User: The target is a PilZ domain-containing protein from Gammaproteobacteria.

Target sequence: MNMKAVKPQFASPYLKVEATALEGSGTYALAGNHITPRGVCVNCNEEEITSLHGSSNFETQPKFPILLISLDLGFRSGEVVQLETQAQIQSIRRVSQQEFEVYMSFNDMVQDGYRHIARYIVDRDGDTE

Starting minibinder sequence: MRRRRFVFRFTEQSEAIRAFFYFLRIIREEARRRGDDDDDDVTLELIPDSENGVWYIILEIFQ

Predicted complex (target, then binder):
Amino acid sequence: MNMKAVKPQFASPYLKVEATALEGSGTYALAGNHITPRGVCVNCNEEEITSLHGSSNFETQPKFPILLISLDLGFRSGEVVQLETQAQIQSIRRVSQQEFEVYMSFNDMVQDGYRHIARYIVDRDGDTE
Amino acid sequence: MRRRRFVFRFTEQSEAIRAFFYFLRIIREEARRRGDDDDDDVTLELIPDSENGVWYIILEIFQ
């Protein structure tokens, strides 16, 4: 029995995402299942989507609230790059009981942020081949 | 196998949000009635469309 002697290679789509509502209280630790230069998709439960869709003052314009998010980009080298950006929720999708996908687009990402995301995607693609 | 898709439009956010959680409740109650607690053949999506001033709910049932 040597399961602990073999480090599973998790160059997985999992990525740590912390999300904070700008007008609320609370920070949520979420699992990112997909990332592109335009945005990130996270897994949520029902309690989290209830908190993340924010206040009811969206009545004048169809938009979800803007969140402050922190992304931990973990590279195969062991390097971790933490990026902070504003993100706009674009959709909430129920996929099963208590399993939701929330897609968020990045707002005002700093220029180096896009470079790190591109580098992370390339690092991940090399691992999946 | 057959996929059924229903699209609902709302001009008021409060109505869209209320409908979304109402659909979640209905889906959950139907799953309990059938004894299928892990109902993953139904998707429900809430999407704002700022350009057209509407909210969409897309319900898909895959059988």
């Amino acid at each position: 029995m040597n399961m602990k002697a073999v480090k599973p290679q998790f160059a997985s789509p999992y990525l740590k995402v912390e999300a904070t509502a700008l007008e609320g209280s609370g920070t949520y630790a979420l699992a990112g299942n997909h990332i592109t230069p335009r945005g990130v998709c996270v897994n949520c439960n029902e309690e989290e989507i209830t908190s993340l869709h924010g206040s009811s003052n969206f009545e004048t314009q169809p938009k979800f609230p803007i969140l402050l998010i922190s992304l931990d980009l973990g590279f195969r080298s062991g390097e971790v790059v933490q990026l902070e950006t504003q993100a706009q929720i674009q959709s909430i999708r129920r996929v099963s009981q208590q399993e939701f996908e929330v897609y968020m687009s990045f707002n005002d990402m700093v220029q180096d942020g896009y470079r790190h995301i591109a580098r992370y995607i390339v690092d991940r693609d090399g691992d999946t081949e | 196998m057959r996929r059924r898709r229903f699209v609902f439009r709302f001009t008021e956010q409060s109505e869209a949000i209320r409908a979304f959680f109402y659909f979640l409740r209905i889906i959950r109650e139907e799953a309990r009635r059938r004894g299928d607690d892990d109902d993953d053949d139904v998707t429900l999506e809430l999407i704002p469309d700022s350009e057209n001033g509407v909210w969409y709910i897309i319900l898909e049932i895959f059988q």

Both the structures and the effects on binding discussed here come from computation, not experiment.

In the binder, Q13 in helix 1 rests against target E59, while L46 in strand 2 touches target F64 and pairs its backbone with target I92. What verdict would you give Q13→G with L46→I?

Model: Favourable; predicted binding goes up, and this mutant becomes the reference. Binder G13 only grazes target F58. Binder I46 keeps the old contacts and adds packing against target I92, while binder I17 and W55 reach target F58. Isoleucine suits strands and may fit this hydrophobic patch better, though either replacement could be responsible.

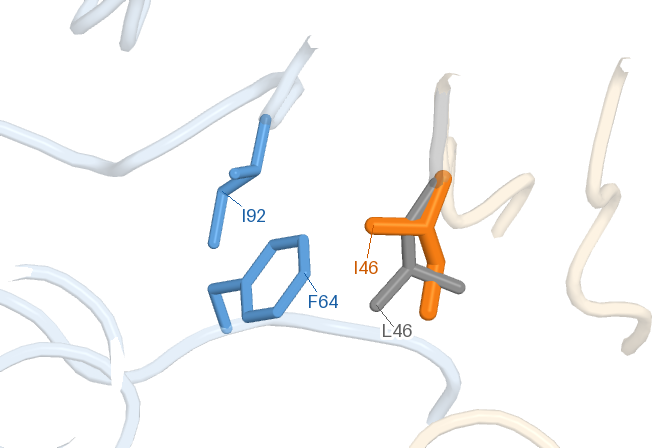
Binder L46→I beside target F64 and I92, with the old side chain gray, the new one orange and target residues blue. Each close-up shows one of several predicted models, with close polar atoms joined by dashes; the text counts only contacts that most of the models share.

User: Binder L24, in helix 1, lies against target R94 and F100, and binder L44, in strand 2, pairs its backbone with that R94. With L24→E and L44→M, would binding get stronger?

Model: No, it is predicted to stay about the same, so the reference stands. Binder E24 forms a salt bridge with target R94 and hydrogen-bonds to the backbone of target Q98, and binder M44 leans on R94. However, E24 sits near the target's like-charged E46, which loses its salt bridge to binder R28. Gains and losses may cancel.

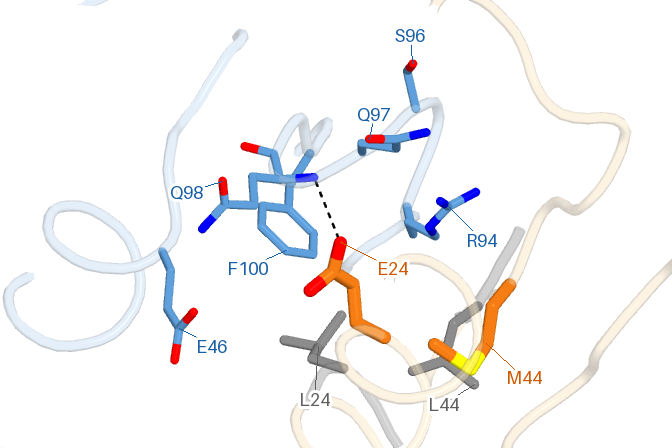
Binder L24→E and L44→M near target E46, R94, Q98 and F100.

User: Binder F20, in helix 1, contacts target I92 and F100, and binder loop residue D37 skims target Q97. Would F20→P with D37→S hurt the binder's grip?

Model: Yes, predicted binding weakens sharply, and the mutant cannot be placed reliably on the target. Proline is the likelier culprit, since it removes an aromatic ring from a hydrophobic contact and tends to break helices.

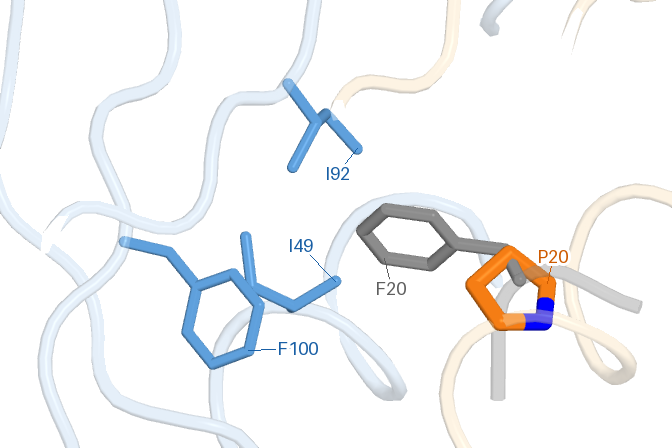
Binder F20→P with target I49, I92 and F100.

User: On binder strand 2, E45 hydrogen-bonds to target S91 and touches target R93, while P48 nestles against target P62, K63 and F64. Categorise E45→R with P48→E: affinity-enhancing, affinity-reducing or affinity-neutral.

Model: Strongly affinity-reducing in the prediction, and the binder shifts position. Binder R45 still touches target S91 but loses the hydrogen bond, and binder E48 finds no lasting partner. A positive charge near target R93 and the loss of proline's snug ring could both contribute.

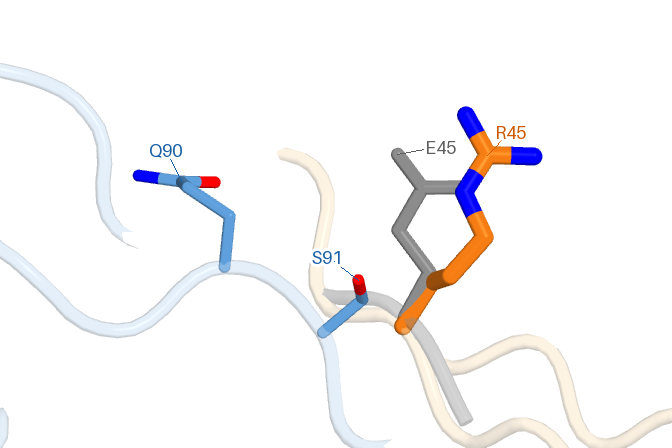
Binder E45→R near target Q90 and S91, with the two binder models superimposed.

User: Binder S14, in helix 1, has no stable contact, and binder loop residue D39 makes a backbone hydrogen bond with target R94. True or false: S14→R with D39→N would cost some binding.

Model: False; it is predicted to gain binding, and both replacements join the reference. Binder R14 forms a salt bridge with target E59, N39 keeps the bond to target R94, and binder D38 now pairs its backbone with target Q97. The charge pair and a better-seated loop are both plausible causes.

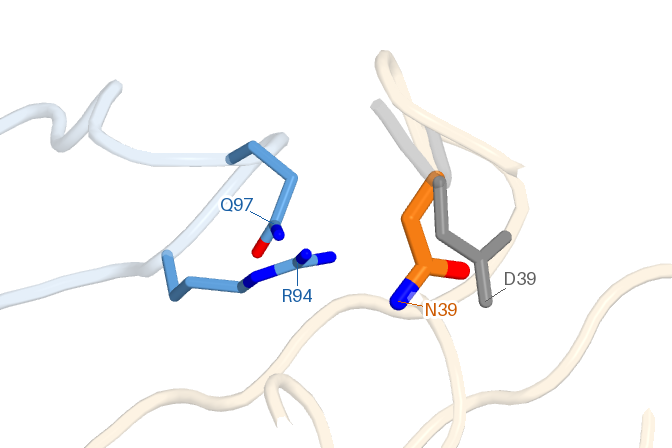
Binder D39→N with target R94 and Q97.

User: Binder L24 still sits against target R94 and F100, and binder loop residue D40 brushes target V95 and S96. Suppose L24→Y and D40→T were introduced. What would happen?

Model: Predicted binding weakens, so neither is kept. Binder Y24 retains the leucine's partners and adds a hydrogen bond to target E46, while T40 remains peripheral. The contacts do not explain the decline.

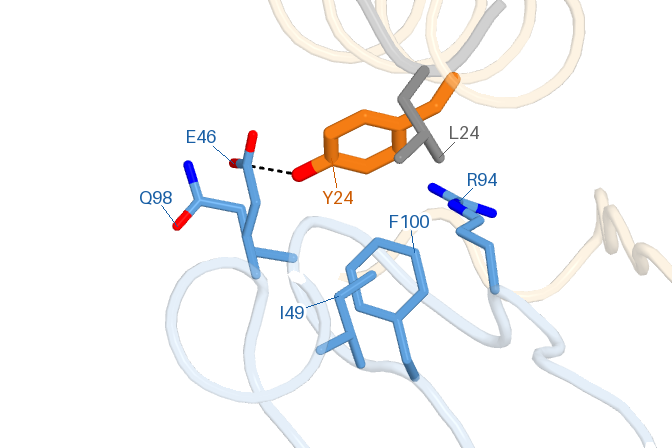
Binder L24→Y among target E46, I49, R94 and F100.

User: Binder A31, in helix 1, just reaches target Q97, and binder L44 has its backbone pairing with target R94. What is your verdict on A31→L with L44→F?

Model: Unfavourable; modelled binding goes down. Binder L31 presses on target Q97 and F44 on target R94, but binder D38 and N39 lose their backbone bonds to those same target residues. The added bulk may displace the binder's loop.

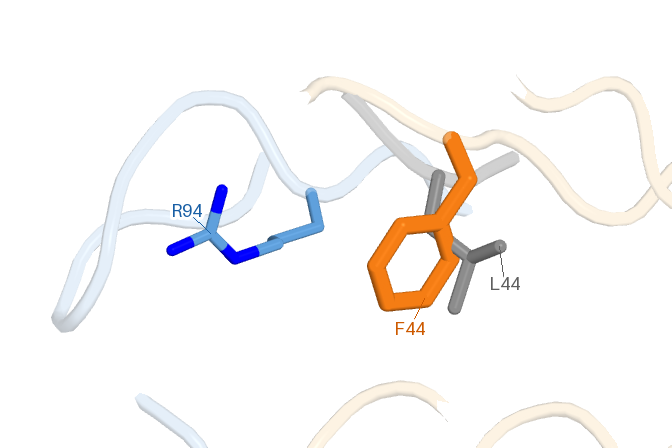
Binder L44→F beside target R94.

User: Binder L24 covers target R94 and F100, and binder I46 fits against target F64 and I92. If the binder carried L24→G and I46→W, would it bind more strongly?

Model: No, it is expected to weaken greatly instead. Binder G24 hardly reaches target R94. Binder W46 keeps the isoleucine's contacts and extends to target H53, but binder I17 loses target F64, and binder F21 loses target I49. Glycine probably leaves a gap and loosens the helix, while tryptophan may crowd its neighbours.

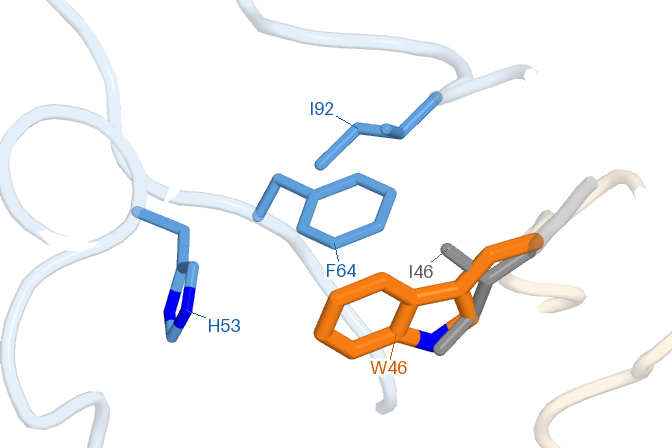
Binder I46→W with target H53, F64 and I92.

User: The binder's M1 makes no lasting contact, and its L44 pairs with target R94 through the backbone. Would M1→I with L44→W hurt its grip?

Model: Yes, and severely, by the prediction. Binder I1 also stays clear of the target. Binder W44 keeps the pairing and lies on target R94, but binder L24 loses R94, and binder D38 loses its bond to target Q97. Methionine, phenylalanine and tryptophan at position 44 accompany progressively poorer results, suggesting limited room, although each comes with another replacement.

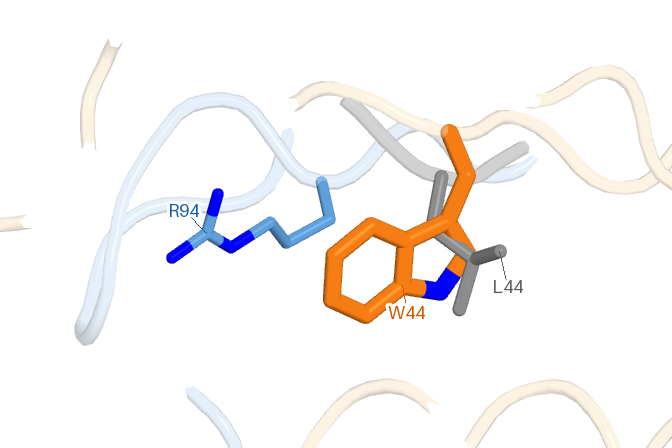
Binder L44→W beside target R94.

User: Binder loop residue S50 touches target P62 and K63, and binder V54, in strand 3, grazes that P62. How would you categorise S50→T with V54→A?

Model: Affinity-neutral, as computed, so the reference is unchanged. Binder T50 hydrogen-bonds to the backbone of target P62 and stays against target K63, while A54 remains marginal. These modest changes probably preserve the local fit.

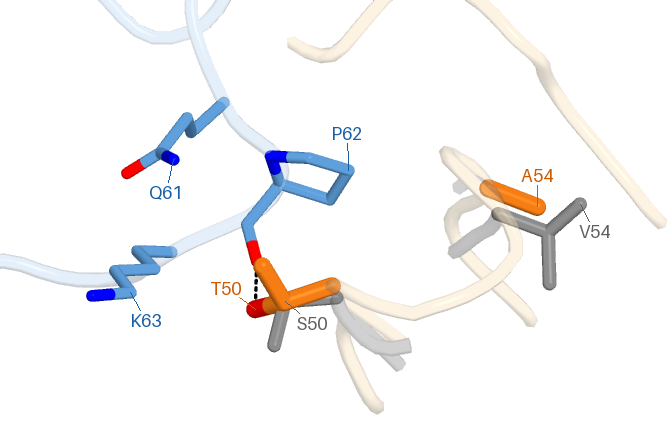
Binder S50→T and V54→A near target Q61, P62 and K63.

User: Take again binder L24, against target R94 and F100, and binder D40, at the fringe of target V95 and S96. True or false: L24→Y with D40→E would cost some binding.

Model: True, the prediction is that binding is lost to some degree. Binder Y24 again hydrogen-bonds to target E46, and E40 hardly engages. Tyrosine is common to both weakened 24/40 mutants, so it is the likelier cause, perhaps because it is too bulky here.

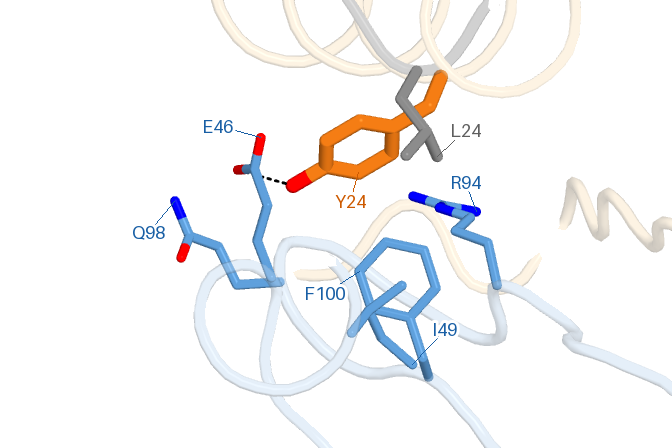
Binder L24→Y with target E46, R94, Q98 and F100.

User: Binder I17, in helix 1, lies against target H53, F58 and F64, and binder loop residue D36 skims target Q97. Suppose I17→K and D36→A were introduced. What follows?

Model: Binding is expected to weaken. Binder K17 only brushes target H53 and G54, A36 has no stable contact, and binder D38 loses its pairing with target Q97. A charged lysine is probably a poor substitute for isoleucine among aromatic rings.

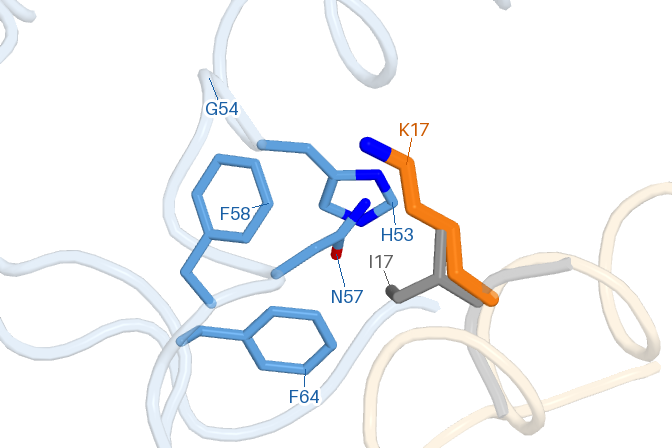
Binder I17→K near target H53, G54, F58 and F64.

User: Binder F21, in helix 1, rests on target I49 and H53, while binder I47, in strand 2, lightly touches target Q90 and S91. What verdict would you give F21→Y with I47→F?

Model: Favourable; computed binding rises, making this the new reference. Binder Y21 keeps the ring's contacts, reaches target E46, and hydrogen-bonds to target T50 and H53. Binder F47 settles against target S91. Tyrosine seems well suited to this partly polar helix face, though F47 may share the credit.

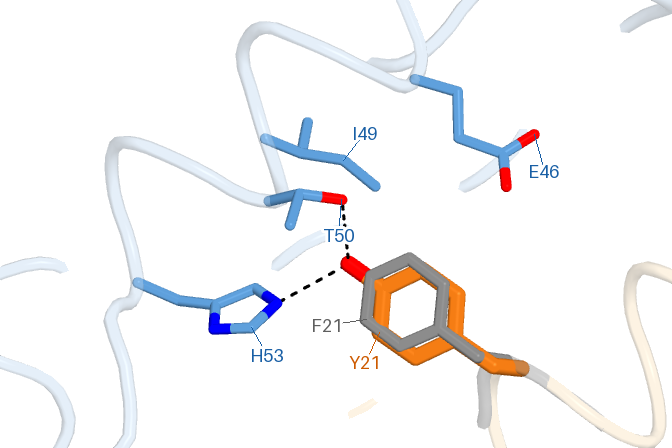
Binder F21→Y with target E46, I49, T50 and H53.

User: Binder D38 pairs its backbone with target Q97, and binder S50 now hydrogen-bonds to the backbone of target P62. Would D38→E with S50→E strengthen binding?

Model: No, modelled binding stays about level, and the reference remains. Binder E38 keeps the pairing, which needs no particular side chain. Binder E50 trades the hydrogen bond for contact with target P62 and K63, again suggesting a tolerant position.

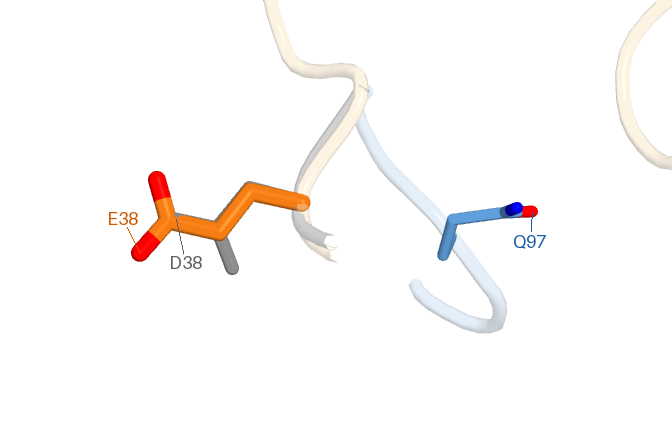
Binder D38→E beside target Q97.

User: Binder D40 brushes target V95 and S96, and binder D49, in strand 2, grazes target P62. Would D40→E with D49→W hurt the grip?

Model: Yes, the predicted loss is large, with no dependable placement on the target. Since D40→E appears earlier in a mutant that still docks, suspicion falls on the tryptophan. The aspartate's faint contact does not explain why.

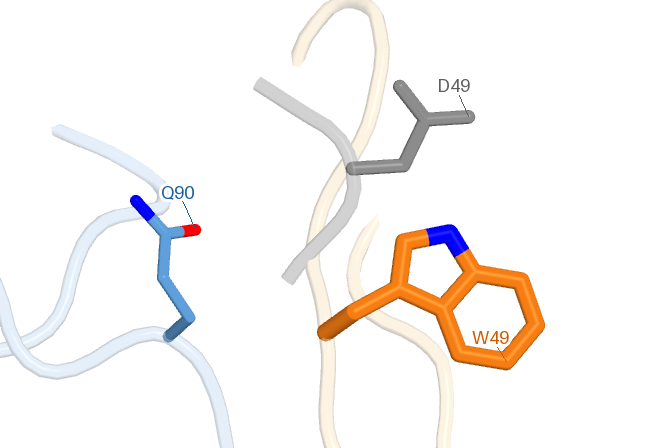
Binder D49→W near target Q90, with the mutant superimposed on the reference.

User: Binder L24 contacts target R94 and F100, and binder E45 hydrogen-bonds to target S91 while touching target R93. Categorise L24→Y with E45→Q.

Model: Heavily affinity-reducing, as modelled. Binder Y24 keeps the old partners and bonds to the backbone of target Q97, while binder D38 loses its pairing there and binder Y21 loses its bond to target T50. Binder Q45 stays against target S91 and R93 but lacks the hydrogen bond. Both mutants at position 45 lose that bond and the negative charge, so glutamate may matter, although neither isolates it.

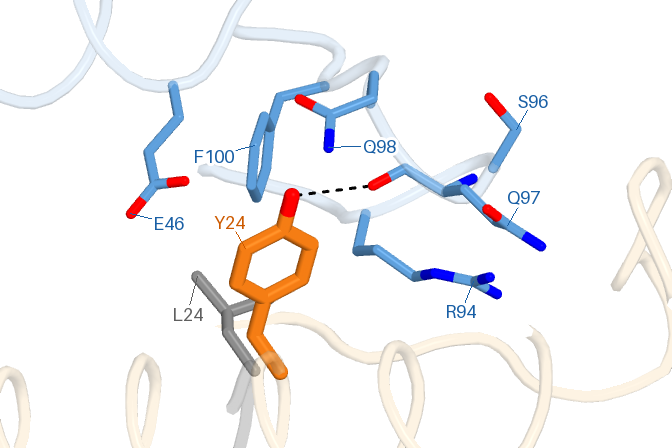
Binder L24→Y with target E46, R94, Q97 and F100.

User: Which design is best overall?

Model: The reference carrying Q13→G, S14→R, D39→N, F21→Y, L46→I and I47→F. It is predicted to bind far better than the starting design, with a confidently modelled interface.

Final sequence: MRRRRFVFRFTEGREAIRAFYYFLRIIREEARRRGDDDNDDVTLEIFPDSENGVWYIILEIFQ

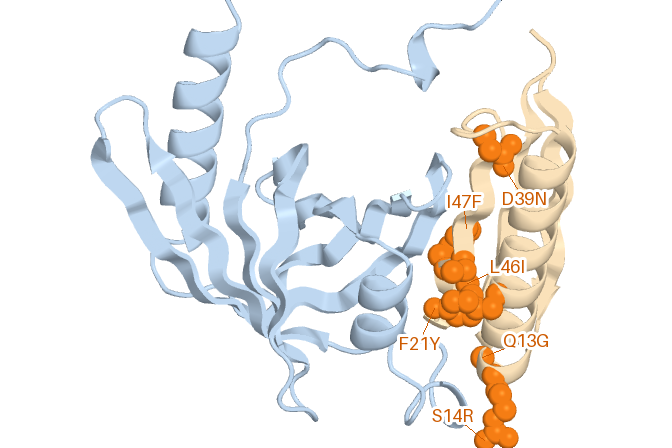
The final complex, with the target pale blue, the binder pale orange and side chains that differ from the start as orange spheres.

User: What does this target want from a binder?

Model: The predictions favour a strand whose backbone pairs with target I92 and R94 through binder positions 42, 44 and 46, with loop positions 38 and 39 bonding to target Q97 and R94. Beside it, they favour hydrophobic binder side chains: I17 against target F58, F20 and L24 against target F100, I46 against target F64 and I92, and P48 and W55 against target P62 to F64.

The favoured polar pairings are binder R14 with target E59, binder R28 with target E46, binder Y21 with target T50 and H53, and binder E45 with target S91. Binder positions 38, 50 and 54 appear to tolerate the replacements tried.

Because replacements come in pairs, individual blame is inferred. Still, the predictions argue against proline at binder position 20, lysine at 17, glycine or tyrosine at 24, large rings at 44, 46 or 49, and giving up E45 or P48. Extra bulk often adds contacts while predicted binding falls, especially when the binder's loop loses its hold on target Q97.